# Side-chain swaps in an antibody Fv modelled against ABC-three component system middle component 6

The target was ABC-three component system middle component 6 from an unclassified Microbacterium, possibly one domain of it.

Target sequence: MILPDKYTPASDSLLGQGAQMLADRPTDESTVSETWVRFSARYPDAPFDRFLEAMSLLFMLGAVRFELGTLRWSTHEA

Starting Fv, with heavy (HC) and light (LC) chains each numbered sequentially: VH: QVQLQQSDAELVKPGASVKISCKASGYTFTYFDYHWAKQKPEQGLEWIGYIITFDTDTKYNEKFKGKATLTADKSSSTAYMQLNSLTSEDSAVYFCKRTNKRHWGQGTTLTVSS VL: DIQMTQSPASLSVSVGETVTITCRASENINENVAWYQQKQGKSPQLLVYAAGDLADGVPSRFSGSGSGTQYSLKINSLQSEDFGSYYCQHFDNSPYTFGGGTRLEIK

Backbone model:
Amino acid sequence: MILPDKYTPASDSLLGQGAQMLADRPTDESTVSETWVRFSARYPDAPFDRFLEAMSLLFMLGAVRFELGTLRWSTHEA
Amino acid sequence: QVQLQQSDAELVKPGASVKISCKASGYTFTYFDYHWAKQKPEQGLEWIGYIITFDTDTKYNEKFKGKATLTADKSSSTAYMQLNSLTSEDSAVYFCKRTNKRHWGQGTTLTVSS
Amino acid sequence: DIQMTQSPASLSVSVGETVTITCRASENINENVAWYQQKQGKSPQLLVYAAGDLADGVPSRFSGSGSGTQYSLKINSLQSEDFGSYYCQHFDNSPYTFGGGTRLEIK
């Protein structure tokens, strides 16, 4: 469920969805709402609560932080 | 079955306002966001804006700021778009939709006639 | 604002032929693109999302592909019911603009 396994592909796992959110991130900043729409575009059946779980995972991993009302993403290249 | 049912066609005079409804059924209304689009006869589609029903956050295409106002009523599972200060340029079919779901609303035809 | 340049604007083809419609985004949209079919007098319906994922109930003769700024919708073995207009739309960041559309006419 959180992790992919033999019966849960990465696209259905929380970790896999969080990784896709990072891959789809804009250059440096975005709003929570814009991030949700992008997530929803990849996972149209996923409810808003699932998006919040994925965001929470990314916060815990240090991949994103909240600064001055916007999301700041870690640099994913280099 | 997942459905978006829009209100009936409207015929209005210039300067009036209209409120188009989009009632959702077959799923939990507050889980998702709702987008609106405009299509003039024999023309392409324009994105108007969205509303996220969870917190009622909205975003508008700059072209429609001041023209369109998006709201939602959680108790009736209905999203609304109000169009103000109508002119003949607002005559079009208006659609509501969810992000990447197969079926859009059926469309609401607005005719602004002097 | 991200621009979606769709081509061709119109196309006349015979039943059984294969068609490719393209959309070019003015910047990378990370596969956040959808394709719609609109039959005359009807609302649009989703065919493809996330560049290559088929919506439920869409025939397998439809497929999407692409990455970065270049995306395509392909229709194999056209059927008479496939005529109409086709549009792309991105969901990278607002405004979520549509392509200009492609009118597909079946001979």

All structures and binding effects described here were inferred by computation, and none was observed.

1. HC p.Arg98Tyr, HC p.Thr99His, LC p.Glu31Trp and LC p.Ser94Tyr, applied together, yielded a far looser predicted binder, and the starting design remained the incumbent. In CDR-H3, HC Arg98 had hydrogen-bonded to the target's Pro44 backbone, and HC Thr99 had packed against its Ser40 and Ala41. LC Glu31 (CDR-L1) had formed a salt bridge with target Arg42, and LC Ser94 (CDR-L3) a hydrogen bond with target Glu34. The variant could not be placed reliably. The new rings may have crowded the interface, but no single swap could be blamed.

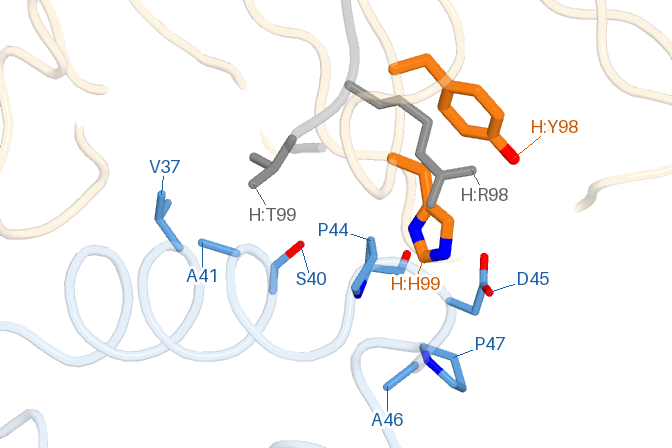
HC p.Thr99His and HC p.Arg98Tyr overlaid on the earlier pose near target Ser40, Ala41 and Pro44, with old side chains gray, new ones orange and target residues blue. In every panel, a dashed line is a polar contact in that particular model; the description keeps to bonds found in a majority of the models.

2. The framework swap LC p.Tyr49Trp rendered the model far less sticky toward the target and was discarded. The tyrosine had rested against Pro44 in a target loop, whereas with tryptophan no dependable binding arrangement emerged. The larger indole probably lacked room there.

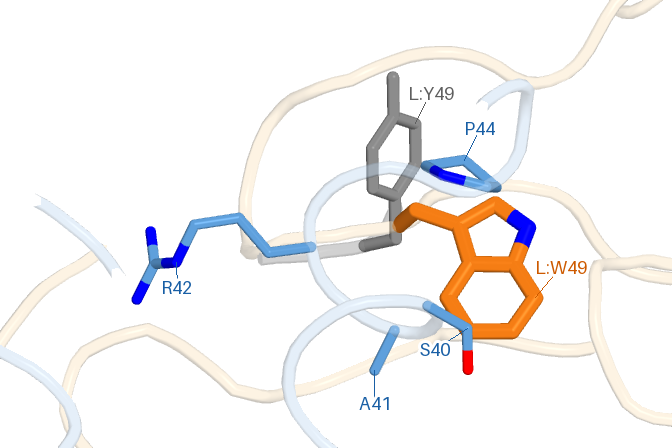
LC p.Tyr49Trp beside target Ala41, Arg42 and Pro44.

3. For HC p.Phe32Asp, HC p.Asp33Phe, LC p.Asn93Glu and LC p.Tyr96Phe, the predicted outcome was essentially no change in affinity, so the incumbent stood. In CDR-H1, HC Asp32 lost the phenylalanine's packing on target Trp36 and Pro47, while HC Phe33 gave up a hydrogen bond to Trp36 but lay across target Trp36, Val37 and Ser40. In CDR-L3, LC Glu93 lost a marginal contact with target Arg38, and LC Phe96 still met Val37. Gains and losses may have cancelled.

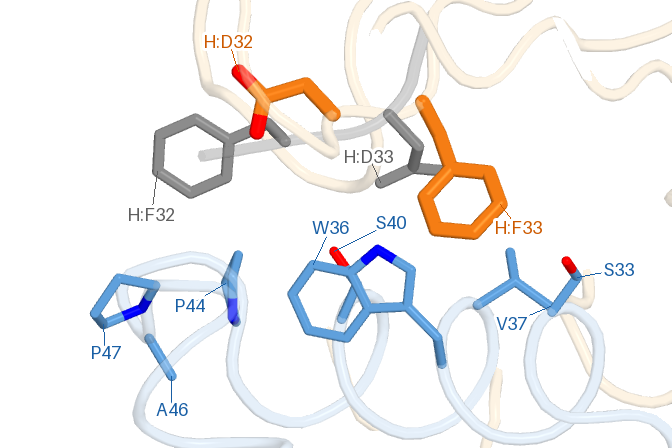
HC p.Asp33Phe and HC p.Phe32Asp near target Trp36, Val37, Ser40 and Pro47.

4. HC p.Asp33Gln, applied to the starting design, yielded a tighter predicted binder, which became the incumbent. The aspartate had both packed against and hydrogen-bonded to target Trp36. Glutamine kept the packing, extended it to target Val37 and hydrogen-bonded to target Ser40 instead. A longer, neutral side chain plausibly suited this partly nonpolar helix face better than a carboxylate, which is costly to bury. The gain came despite LC Asp56 now lying near the like-charged target Asp45.

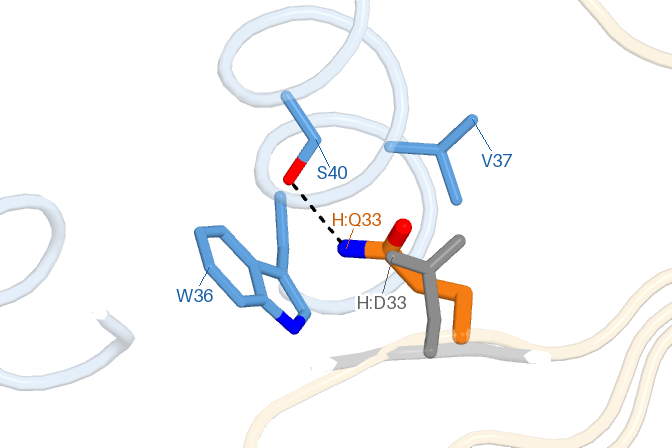
HC p.Asp33Gln with target Trp36, Val37 and Ser40.

5. LC p.Tyr96Phe, now alone, left the model about as sticky as the incumbent and was not retained. Either ring packed against target Val37, suggesting that the hydroxyl contributed little. Nearby, target Glu34 lost its salt bridge with HC Lys59 and gained a hydrogen bond to the LC Ser94 backbone.

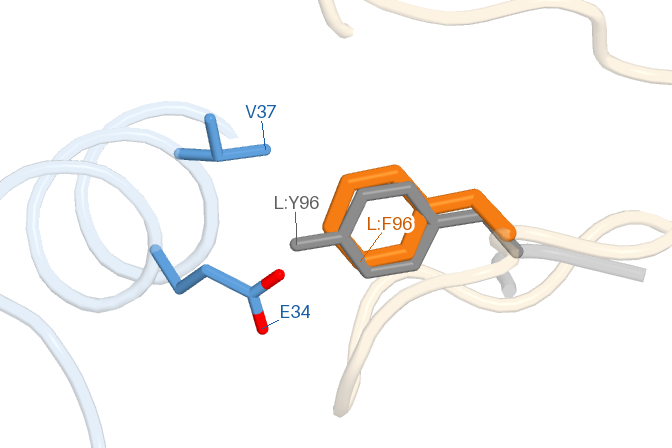
LC p.Tyr96Phe with target Glu34 and Val37.

6. For HC p.Ile52Tyr, in CDR-H2, the prediction was a loss of affinity, and the incumbent was kept. Tyrosine packed against target Ser33 and Trp36 as isoleucine had, but its neighbours suffered. HC Gln33 lost its hydrogen bond to target Ser40, HC Asp57 lost its bond to target Ser33, and HC Phe54 left target Phe48. New contacts from HC Tyr31 and HC Phe32 did not compensate, so the ring appeared too bulky for this position.

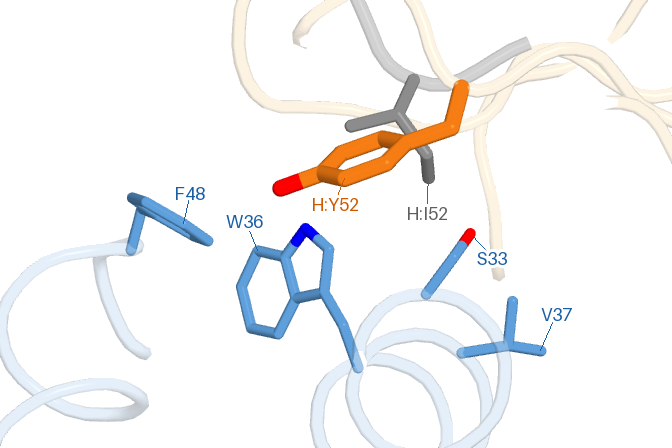
HC p.Ile52Tyr near target Ser33, Trp36 and Phe48.

7. LC p.Tyr96Lys yielded a predicted binder equivalent to the incumbent and was set aside. Lysine exchanged packing on target Val37 for a salt bridge with target Glu34, which also engaged HC Tyr50. However, HC Lys59 lost its own bridge to Glu34, and HC Ile52 and HC Phe54 shed some packing. The new ion pair seemed merely to replace the old one.

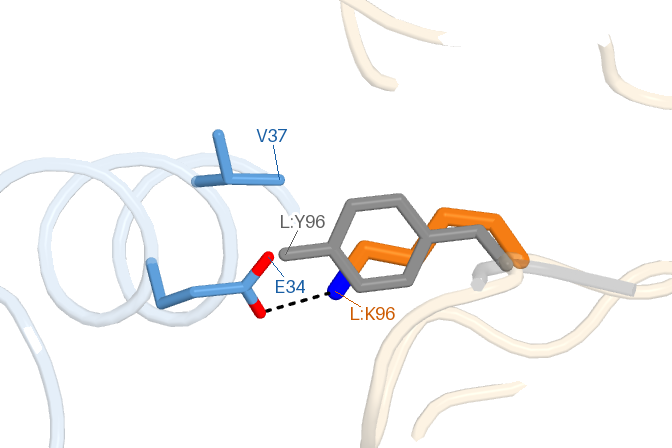
LC p.Tyr96Lys with target Glu34 and Val37.

8. HC p.Arg102Lys, in CDR-H3, made the model neither more nor less sticky and was not adopted. The swap preserved the positive charge, and neither side chain held a persistent target contact in this pose. LC Asp56 no longer lay close to target Asp45, without evident benefit.

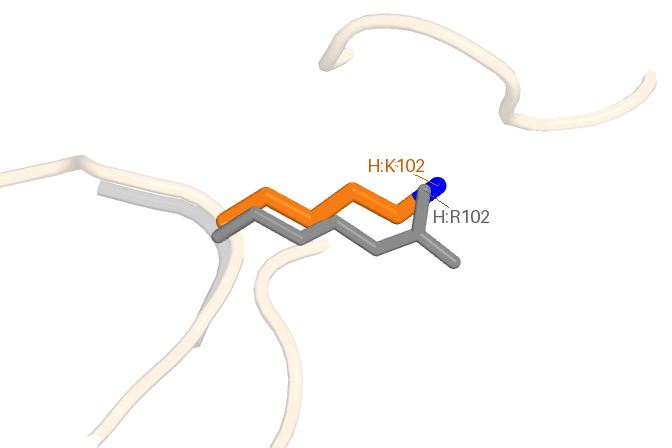
HC p.Arg102Lys, with no target residue near enough to be drawn.

9. For LC p.Ser94Ala, the prediction was little change in affinity, leaving the incumbent in place. Removing the hydroxyl removed a hydrogen bond to target Glu34, and alanine found no lasting contact. The bond was apparently dispensable, perhaps because water could serve the glutamate equally well.

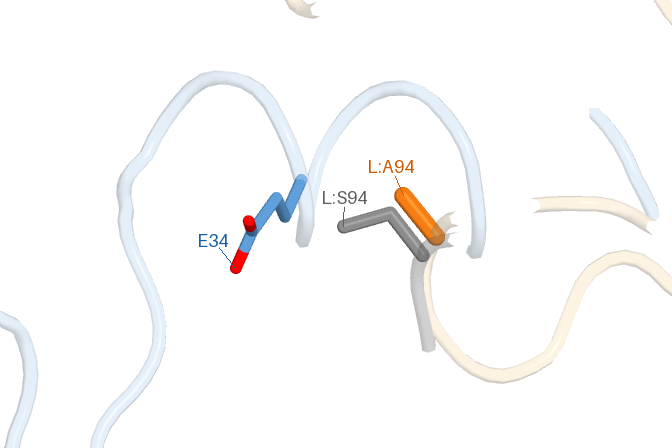
LC p.Ser94Ala with target Glu34.

10. LC p.Asn32Thr, in CDR-L1, yielded a binder predicted to match the incumbent, which stayed. Asparagine had only grazed target Asp24, Arg38 and Arg42, and threonine grazed Arg38 alone. Such peripheral contacts probably offered little to lose.

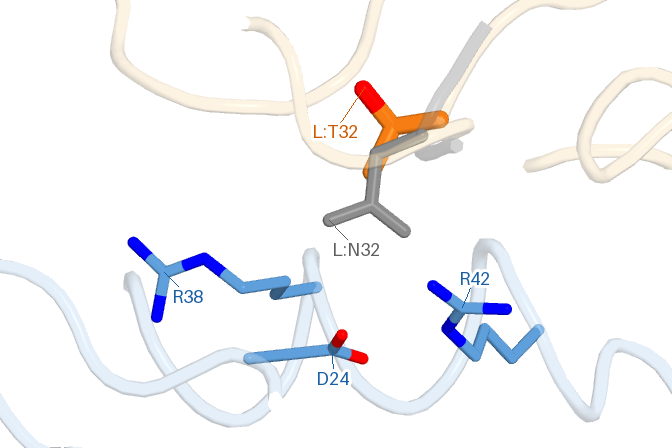
LC p.Asn32Thr near target Asp24, Arg38 and Arg42.

11. HC p.Asn100Thr, in CDR-H3, left modelled stickiness about the same and was not carried forward. Asparagine had hydrogen-bonded to the target's Ala41 backbone and packed against its Ala41 and Pro44. Threonine lost Pro44 but kept Ala41 and added a bond to the target's Ser40 backbone, while LC Tyr49 gained packing on target Arg42. Either small polar residue seemed able to serve this helix end.

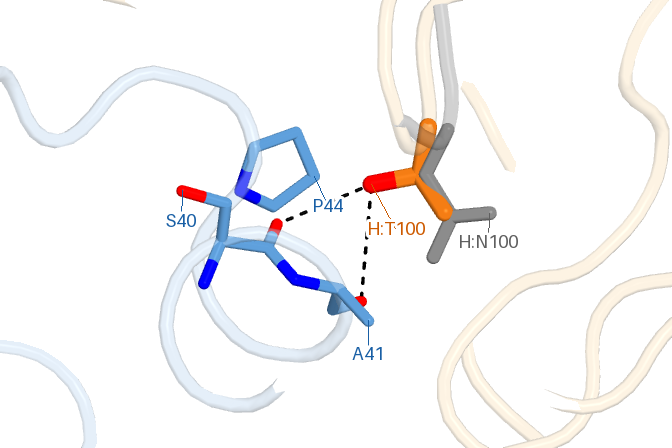
HC p.Asn100Thr with target Ser40, Ala41 and Pro44.

12. For LC p.Glu31Asp, the computed outcome was no appreciable change in affinity, and the incumbent remained. The shorter acid scarcely reached target Arg42, so the glutamate's salt bridge was lost. That ion pair evidently contributed little, as is common at protein surfaces.

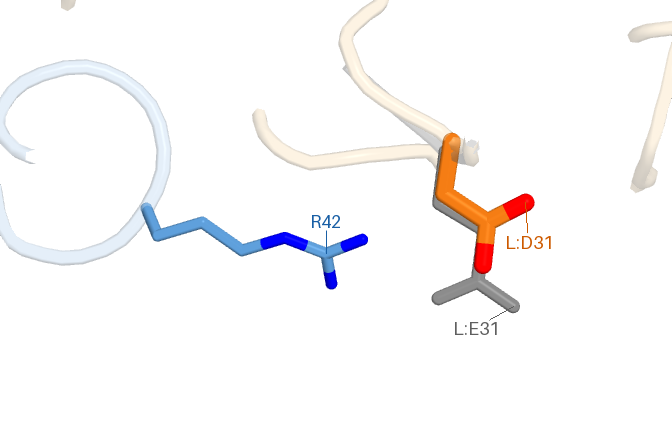
LC p.Glu31Asp with target Arg42.

13. HC p.Ile52Ser yielded a tighter predicted binder and became the incumbent. A hydrogen bond to target Ser33 replaced the isoleucine's packing on Ser33 and Trp36. HC Gln33 left target Val37 and Ser40 to bond with the Ser33 backbone, although HC Asp57 lost its bond to that serine. HC Phe54 gained packing on target Val32, and HC Tyr31 on target Phe48. Together with round 6, this suggested that a small polar residue let the neighbouring side chains settle against the helix.

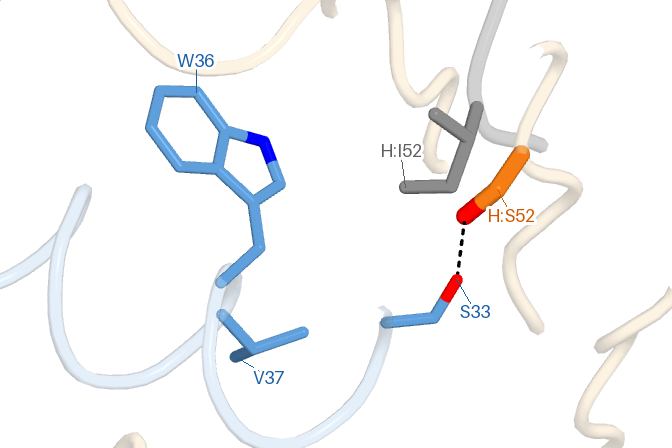
HC p.Ile52Ser with target Ser33, Trp36 and Val37.

14. LC p.Tyr96Thr rendered the model no more or less sticky than the new incumbent and was dropped. Threonine only brushed target Val37, where tyrosine had packed, and LC Asn32 lost a hydrogen bond to target Arg42. As in round 7, an aromatic ring appeared unnecessary here.

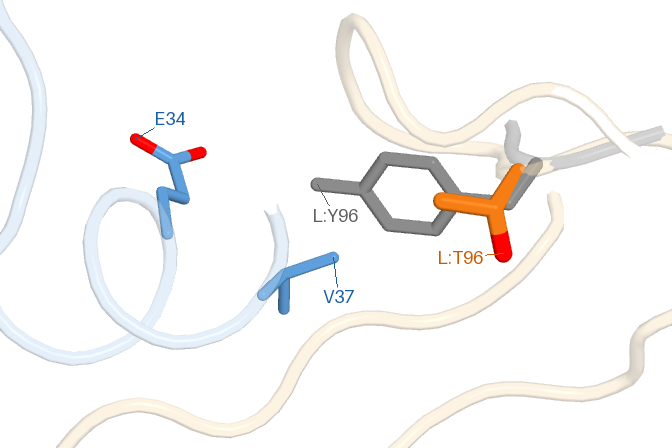
LC p.Tyr96Thr with target Glu34 and Val37.

15. For HC p.Asp57Leu, HC p.Asn100Leu, LC p.Tyr49Trp and LC p.Tyr96His, the prediction was a large loss of affinity, and the incumbent stood. HC Asp57 (CDR-H2) had by now hydrogen-bonded to target Thr31, and HC Asn100 had packed against target Trp36. LC Tyr49 had lain against target Arg42 and Pro44, and LC Tyr96 against target Val37. No trustworthy complex was obtained for the variant. The tryptophan was a likely contributor given round 2, but the effects could not be separated.

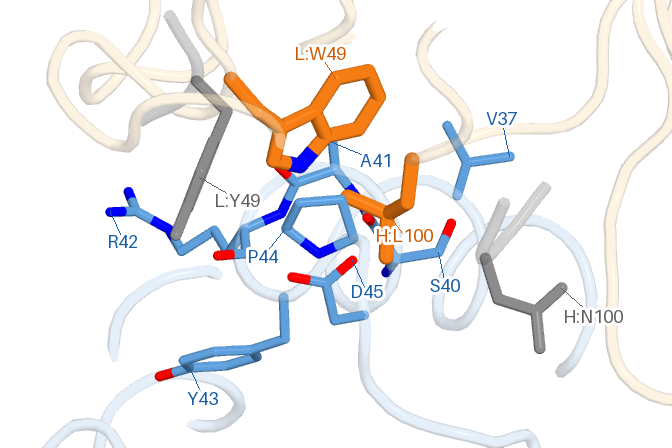
HC p.Asn100Leu and LC p.Tyr49Trp overlaid on the earlier pose near target Ala41, Arg42 and Pro44.

16. LC p.Asn30Leu, LC p.Tyr49Ser, LC p.Asp92Tyr and LC p.Tyr96Leu together yielded a tighter predicted binder, and all were retained. LC Leu30 (CDR-L1) and LC Tyr92 (CDR-L3) preserved their backbone hydrogen bonds to target Arg42 and Arg38, respectively, and the tyrosine added packing on target Pro26. LC Ser49 still touched target Pro44 but gave up Arg42, which LC Ala50 now met, while LC Leu96 maintained the contact with target Val37. LC Asn32 switched its hydrogen bond from Arg42 to target Asp24. The added packing or reduced bulk may have helped, but no swap was tested alone.

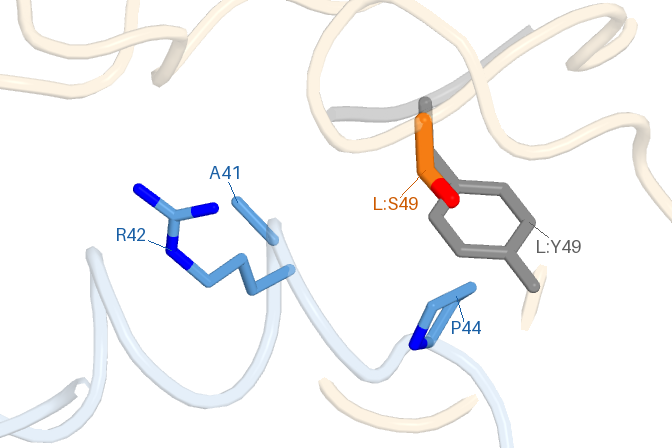
LC p.Tyr49Ser with target Ala41, Arg42 and Pro44.

The best design combined the swaps of rounds 4, 13 and 16. It was predicted to bind far better than the starting Fv, through a confidently modelled interface.

Final sequence: VH: QVQLQQSDAELVKPGASVKISCKASGYTFTYFQYHWAKQKPEQGLEWIGYISTFDTDTKYNEKFKGKATLTADKSSSTAYMQLNSLTSEDSAVYFCKRTNKRHWGQGTTLTVSS VL: DIQMTQSPASLSVSVGETVTITCRASENILENVAWYQQKQGKSPQLLVSAAGDLADGVPSRFSGSGSGTQYSLKINSLQSEDFGSYYCQHFYNSPLTFGGGTRLEIK

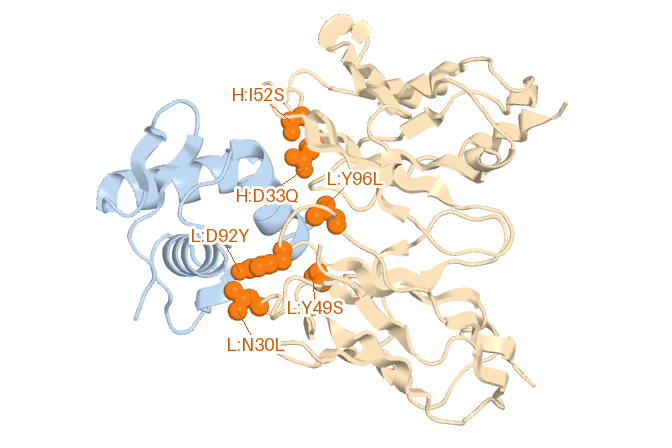
The final complex, with the target pale blue, the binder pale orange and side chains differing from the start as orange spheres.

Overall, the predictions favored a binder that covered the target helix from Val32 to Arg42 and its flanking loops. The clearest preferences were for neutral glutamine at HC 33 and a small hydroxyl at HC 52, both hydrogen-bonding to target Ser33. Around them, HC Tyr50 and HC Phe54 supplied aromatic packing, HC Thr99 and HC Asn100 met target Trp36, and HC Lys59 and HC Arg102 paired with target Glu34 and Asp45. LC Phe91 covered target Val37 and Ala41. Leucine at LC 30 and 96, serine at LC 49 and tyrosine at LC 92 were favored only as a set.

LC 96 tolerated varied chemistry, and the polar contacts of LC Glu31 and LC Ser94 appeared expendable. The predictions chiefly disfavored added bulk: tyrosine at HC 52, tryptophan at LC 49, and the simultaneous introduction of aromatic rings at HC 98, HC 99, LC 31 and LC 94.